# Substitutions in a minibinder against competence damage-inducible protein A

The target is competence damage-inducible protein A from Entomoplasmatales, possibly a single domain of it.

Target sequence: MVDTGNSTERGLCKILYFLIDCGEQMKILATEVLTILHEQNLKISACESFTGGMFSNKLTNIPGSSKVFVGSFISYSETMKKNIVKVSKRVIKKYGVISQECAEEMVLKTQKLLKSHLTISFTGNAGPTSLENKNVGTAYISILFLGRLESFKFEMKTEDRYKFKIGAVNFAFKEILNLIKK

Starting minibinder: MRRLIDSQDRFSVYVERDPDDGERYYIVRDKETKEEYYYSAAYMRFLIEQAAASGITEIERGGRKVRIRIAALQ

Folding the sequences together gives this model.
Amino acid sequence: MVDTGNSTERGLCKILYFLIDCGEQMKILATEVLTILHEQNLKISACESFTGGMFSNKLTNIPGSSKVFVGSFISYSETMKKNIVKVSKRVIKKYGVISQECAEEMVLKTQKLLKSHLTISFTGNAGPTSLENKNVGTAYISILFLGRLESFKFEMKTEDRYKFKIGAVNFAFKEILNLIKK
Amino acid sequence: MRRLIDSQDRFSVYVERDPDDGERYYIVRDKETKEEYYYSAAYMRFLIEQAAASGITEIERGGRKVRIRIAALQ
């Protein structure tokens, strides 16, 4: 038998513990990623968009990250993607910036520019405003590691932009770790 | 103007230059559905690098593999 008052309070406690666990897990995952890459004398870079630098921030919070992390672009606008990162204008025109194809362009260009061995990209729509569409709560993430290109679609229904960004970054650390342990 | 560089039973591959920046891009056309898929020069160089020994590279679209001869891309 479910107590409505206790059920509501338990729901809020589960949400809080989820957020705390994500933070703790992300620190563990980021540390492991940096350790493995450092042991192999490999470098990591990023090309962020909606995440606003959060991936790079979480990575640089780990002591010793400067030995592995090269840097990142925060390619927030379409203009930054086209003119600075040099994502193909035809790819953007055909598929939009919130697409697997754009995320793949972002890692290909960033890795060449920054000379890293592992590069990750994020593009997506954290909401809450969607001018057209269907992409709110959707992100595309690509990882390029030593000639291996992996692409992911990340979805989370939430009205909280911070939760969406945290979810995407946590997912990214998991997938990086999966890729570099192969 | 697009130029045909490879053709298979189901797919045609074209190259075209963007008039604004002169950069090549590739178009894979599905002959049955008439859908077109665009690939940057950077993406094709990546695929060429992955397939150099075989002389053939593959692109997956709509759950199908498109086999492309590397010589046709150059």

All structures and changes in binding described here are computed predictions, not measurements.

## The rim of the interface

The first mutant is E23W, in the binder's third strand, where the glutamate has no steady target contact. Its predicted binding is much weaker than that of the parent, the best design so far, which stays in place. No reliable bound pose emerges. A bulky aromatic may suit this position poorly, though the contacts do not show why.

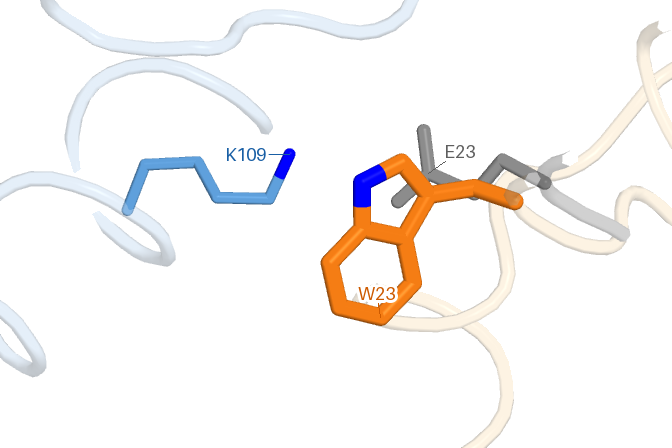
Binder substitution E23W near target K109, with the old side chain gray, the new one orange and target residues blue. Dashes in these pictures mark polar contacts in a single prediction; some don't hold up in repeat predictions, and the text doesn't count them.

E23Q replaces the same glutamate with a neutral amide of similar size. It shifts predicted binding unfavorably and is dropped. The pose is again uncertain. Both replacements remove a negative charge, so longer-range attraction to the target's lysines may matter here.

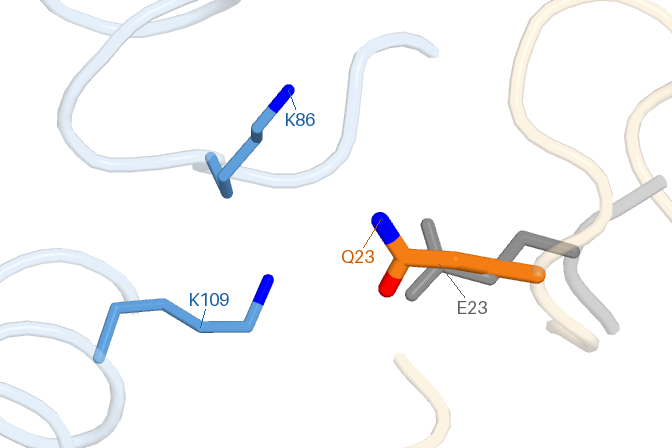
Binder substitution E23Q with target K86 and K109.

## The binder's helix and its surroundings

Next comes D21G/F46L/R61G. Binder D21, in a loop, grazes target K89; F46, in the helix, rests against target L108, L144, G147 and L149; and R61, in the fifth strand, forms a salt bridge with target E101. The modelled hold on the target is far weaker, and the parent stays. The mutant cannot be placed with confidence. Shrinking a hydrophobic anchor and deleting an ion pair could both hurt, but their effects cannot be separated.

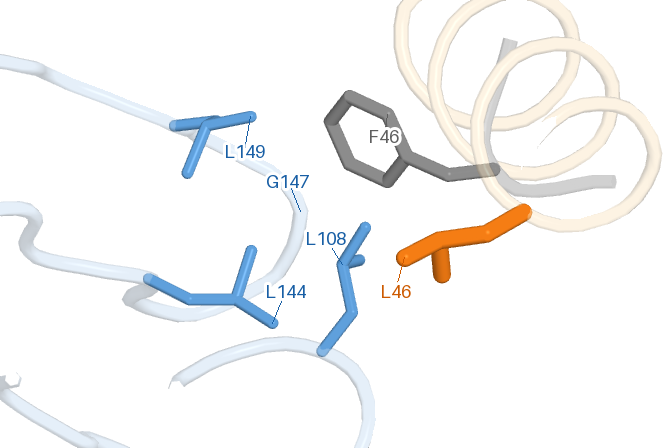
Binder substitution F46L, overlaid on the parent's pose, with target L108, L144, G147 and L149.

Y43K changes a helix tyrosine that lies against target L108. Predicted binding is stronger than the parent's, so this mutant becomes the parent. K43 keeps the L108 contact and adds a salt bridge to target E104, while binder Q50 gains a hydrogen bond to the backbone of target G147. Lysine probably suits this spot because its carbon chain can cover the leucine while its charged tip reaches the glutamate.

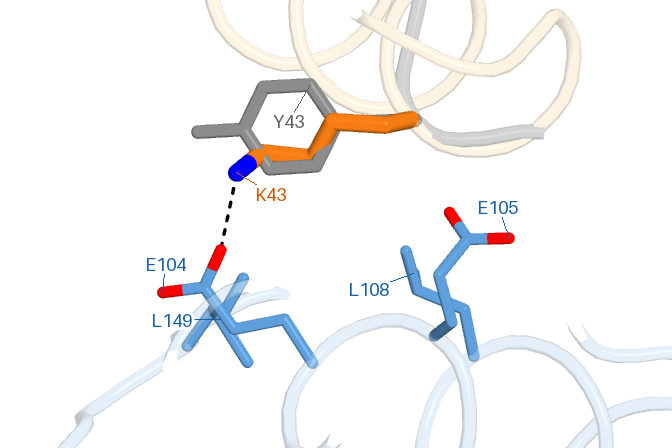
Binder substitution Y43K with target E104, E105, L108 and L149.

## Loops and strands off the contact surface

G55A adds a methyl group to a binder loop residue with no lasting target contact. Placed in the parent, it lowers computed affinity and is not kept. A55 makes no contact either, but binder Q50 now only leans on target G147, without the hydrogen bond. Glycine may allow a loop shape that helps position the preceding helix.

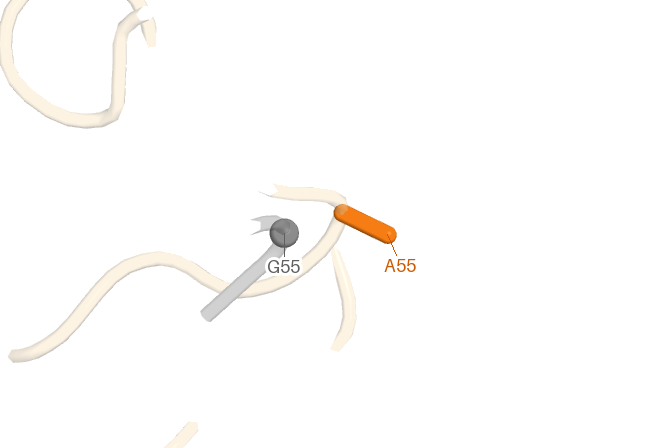
Binder substitution G55A, with no target residue close enough to draw.

A71E puts a charge at another binder loop position that does not engage the target. The mutant's predicted grip is weaker, and the alanine stays. E71 also finds no partner, so the contacts leave this loss unexplained.

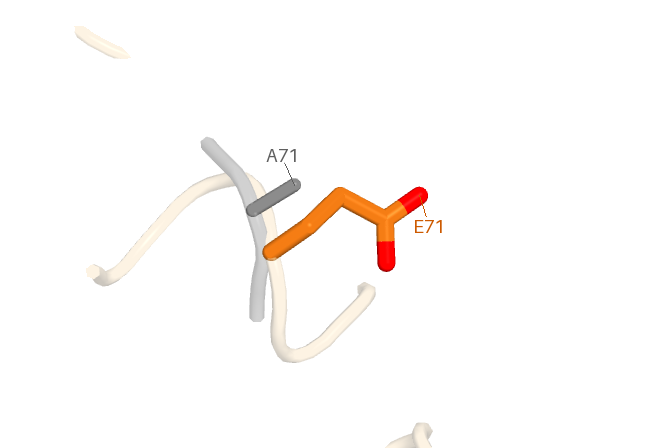
Binder substitution A71E, with no target residue close enough to draw.

R29E/T57V/I68V alters the binder's third, fifth and sixth strands, at positions without steady target contacts. Binding is predicted to be stronger than the parent's, and all three substitutions are carried forward. None of the new residues engages the target. A more negative binder might suit this lysine-rich site, or the valines might steady the strands, but no single substitution can be credited.

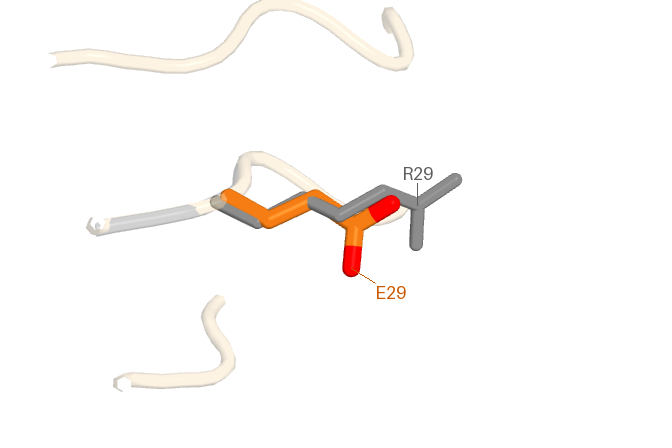
Binder substitution R29E, with no target residue close enough to draw.

S7E/Y39F/R69P changes the first, fourth and sixth strands, again where the binder has no regular contact with the target. Together these sharply reduce predicted binding, and the parent is retained. The new residues make no contacts that explain it. Proline lacks a backbone NH and often disrupts strands, so R69P is a suspect, though it is not tested alone.

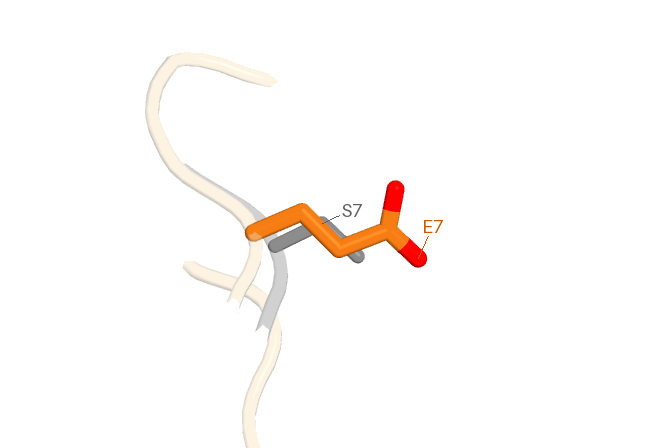
Binder substitution S7E, with no target residue close enough to draw.

## The helix face

K43Y restores the starting tyrosine in place of the binder lysine that pairs with target E104 and touches L108. The computed hold is weaker, so the lysine remains. Y43 still meets L108 but has no salt bridge, and binder Q50 picks up packing against target G147. The reversal supports the inference that the ion pair makes lysine the better fit.

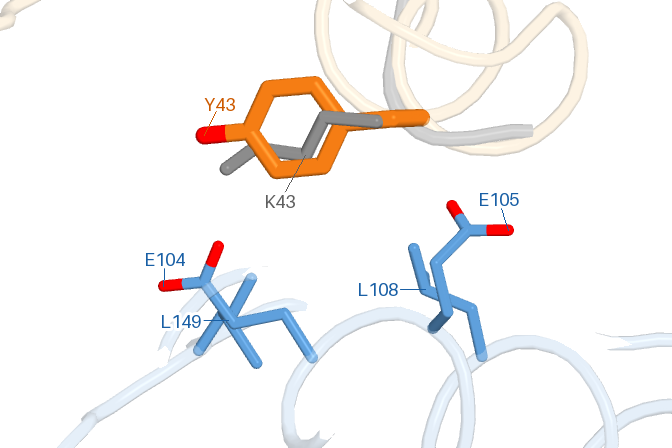
Binder substitution K43Y with target E104, E105, L108 and L149.

Q50Y replaces the helix glutamine that hydrogen-bonds to the backbone of target G147. Modelled binding falls far below the parent's, and the mutant is set aside. Y50 lies against G147 without that bond. A flexible amide seems better matched to this loop's backbone than a large, rigid ring.

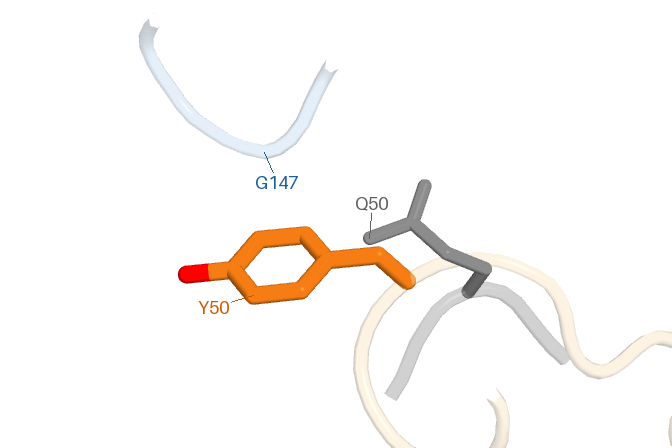
Binder substitution Q50Y with target G147.

F46M changes the binder ring that spans target L108, L144, G147 and L149. It moves predicted affinity downward and is not adopted. M46 reaches L108 and L149 but loses the other two. Hydrophobicity alone appears insufficient: the patch probably needs the breadth of a ring, which the leucine tried earlier also lacks.

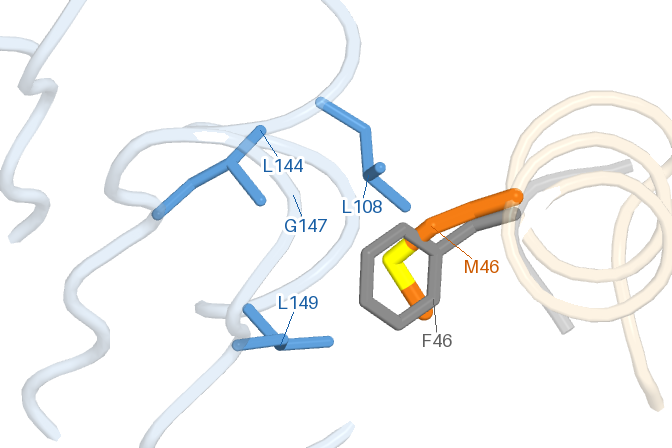
Binder substitution F46M with target L108, L144, G147 and L149.

## The sheet and its polar contacts

D18K/Y25E/K43L changes three contacting residues. Binder D18, in the second strand, forms a salt bridge with target R90; Y25, in the third, lies against that same arginine; and K43 contacts target E104 and L108. The predicted hold is much weaker, leaving the parent unchanged. No dependable pose is found. Removing the partners in two salt bridges, setting a lysine beside R90 and losing the aromatic ring could each contribute.

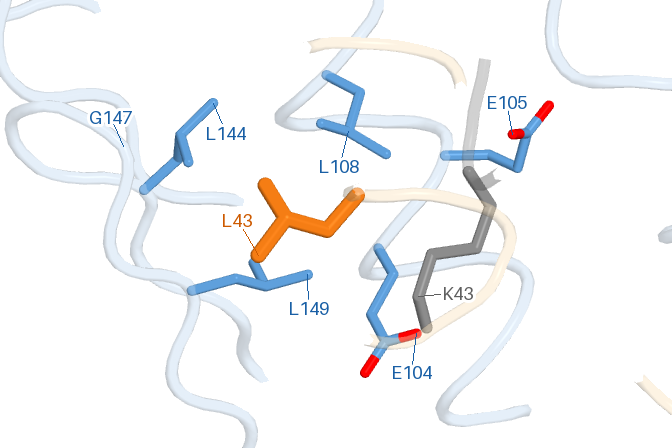
Binder substitution K43L with target E104, E105, L108, L144, G147 and L149.

E36L sits in the binder's fourth strand, where the glutamate has a backbone hydrogen bond with target K94. Binding is expected to be far weaker than the parent's, and the glutamate is kept. The mutant's placement is uncertain. Leucine could in principle preserve a backbone bond, so the loss may instead reflect removing an acid from beside a basic stretch of the target.

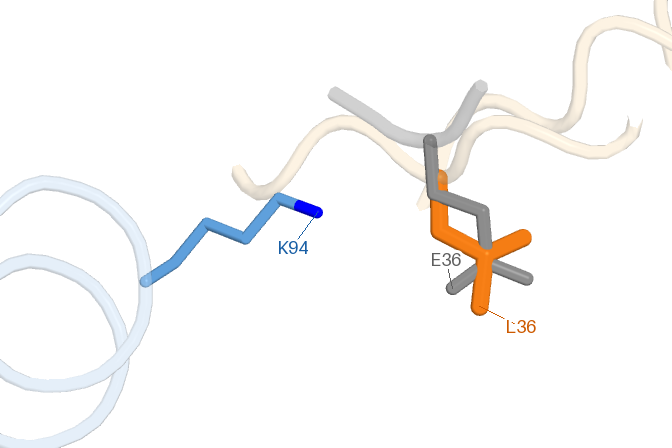
Binder substitution E36L with target K94.

S40N, further along that strand, replaces a serine that hydrogen-bonds to target E105. It causes a large drop in predicted binding and is discarded. The model gives no trustworthy pose. Asparagine can also donate hydrogen bonds, so its extra bulk or different geometry may be the difficulty.

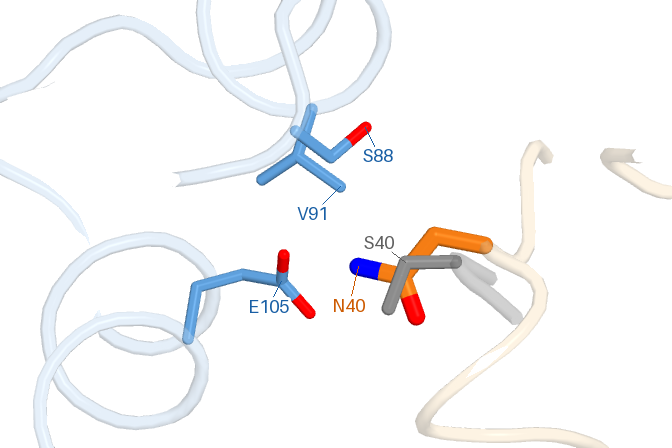
Binder substitution S40N, overlaid on the parent's pose, with target S88, V91 and E105.

S40L exchanges the same serine, the partner of target E105, for a nonpolar side chain. The modelled grip is much weaker, and the serine stays. Once more the pose is unresolved. Since both a polar and a nonpolar replacement are larger and fare poorly, the position probably has room only for a small residue.

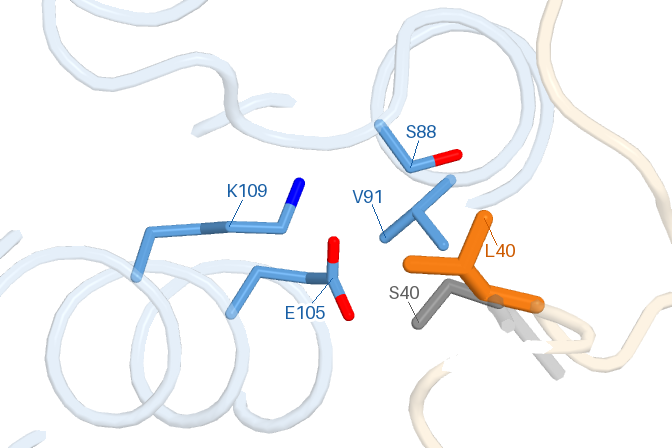
Binder substitution S40L, overlaid on the parent's pose, with target S88, V91, E105 and K109.

## The binder's periphery

I5L swaps isomers in the binder's first strand, at a position with no persistent target contact. Predicted binding is stronger than the parent's, and this mutant takes its place. L5 does not engage the target either. Packing within the binder may change, but the contacts do not account for the gain.

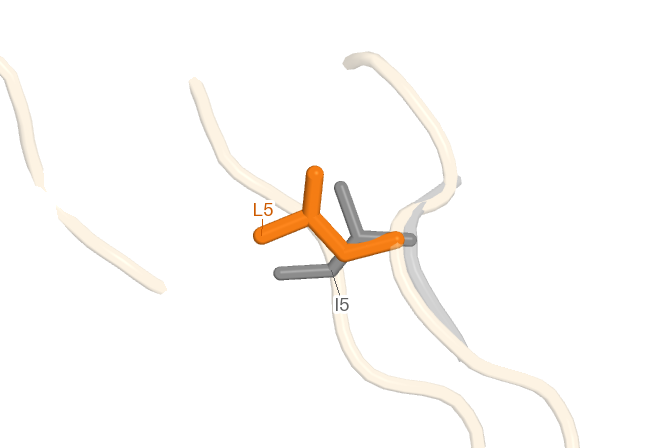
Binder substitution I5L, with no target residue close enough to draw.

G63L adds a bulky side chain to a binder loop that has no steady target contact at this position. It shifts computed binding unfavorably and is not carried forward. L63 gains no contact. As at position 55, the loop may depend on glycine's backbone freedom.

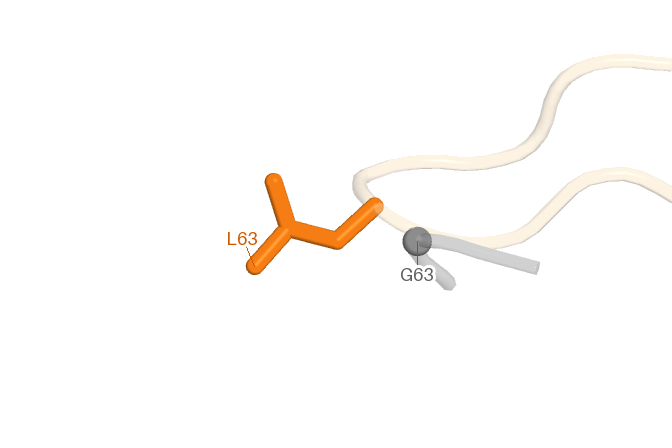
Binder substitution G63L, with no target residue close enough to draw.

## The resulting interface

The best design overall carries I5L/R29E/Y43K/T57V/I68V. It is predicted to bind much more strongly than the starting minibinder, with a confidently modelled interface. Of its five substituted residues, only K43 contacts the target steadily.

Final sequence: MRRLLDSQDRFSVYVERDPDDGERYYIVEDKETKEEYYYSAAKMRFLIEQAAASGIVEIERGGRKVRVRIAALQ

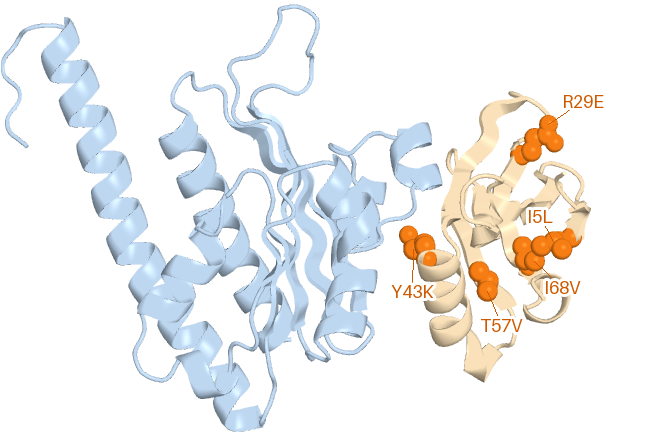
The whole final complex, with the target pale blue, the binder pale orange and side chains that differ from the start as orange spheres.

On the binder's helix, the predictions favor a broad aromatic at 46 to cover target L108, L144, G147 and L149. They favor lysine at 43, pairing with target E104 while lying against L108 and L149, and glutamine at 50 to hydrogen-bond with the G147 backbone.

On the sheet, they favor a small serine at 40 for target E105, and glutamate at 36, which has a backbone bond with target K94. Binder D18 and Y25 meet target R90, and binder R61 pairs with target E101, although these three are changed only in combinations. Binder Y38, never varied, rests on target R90, K94 and Y95 and has a backbone bond with Y95. Also untested are binder A42, against target K109, and binder R45, whose charge lies close to the like charge of target K112.

The predictions argue against enlarging binder position 40, replacing the ring at 46, putting tyrosine at 43 or 50, removing the acids at 23 and 36, or adding one at 71. They also favor keeping the loop glycines at 55 and 63 and, more tentatively, keeping proline out of the strands.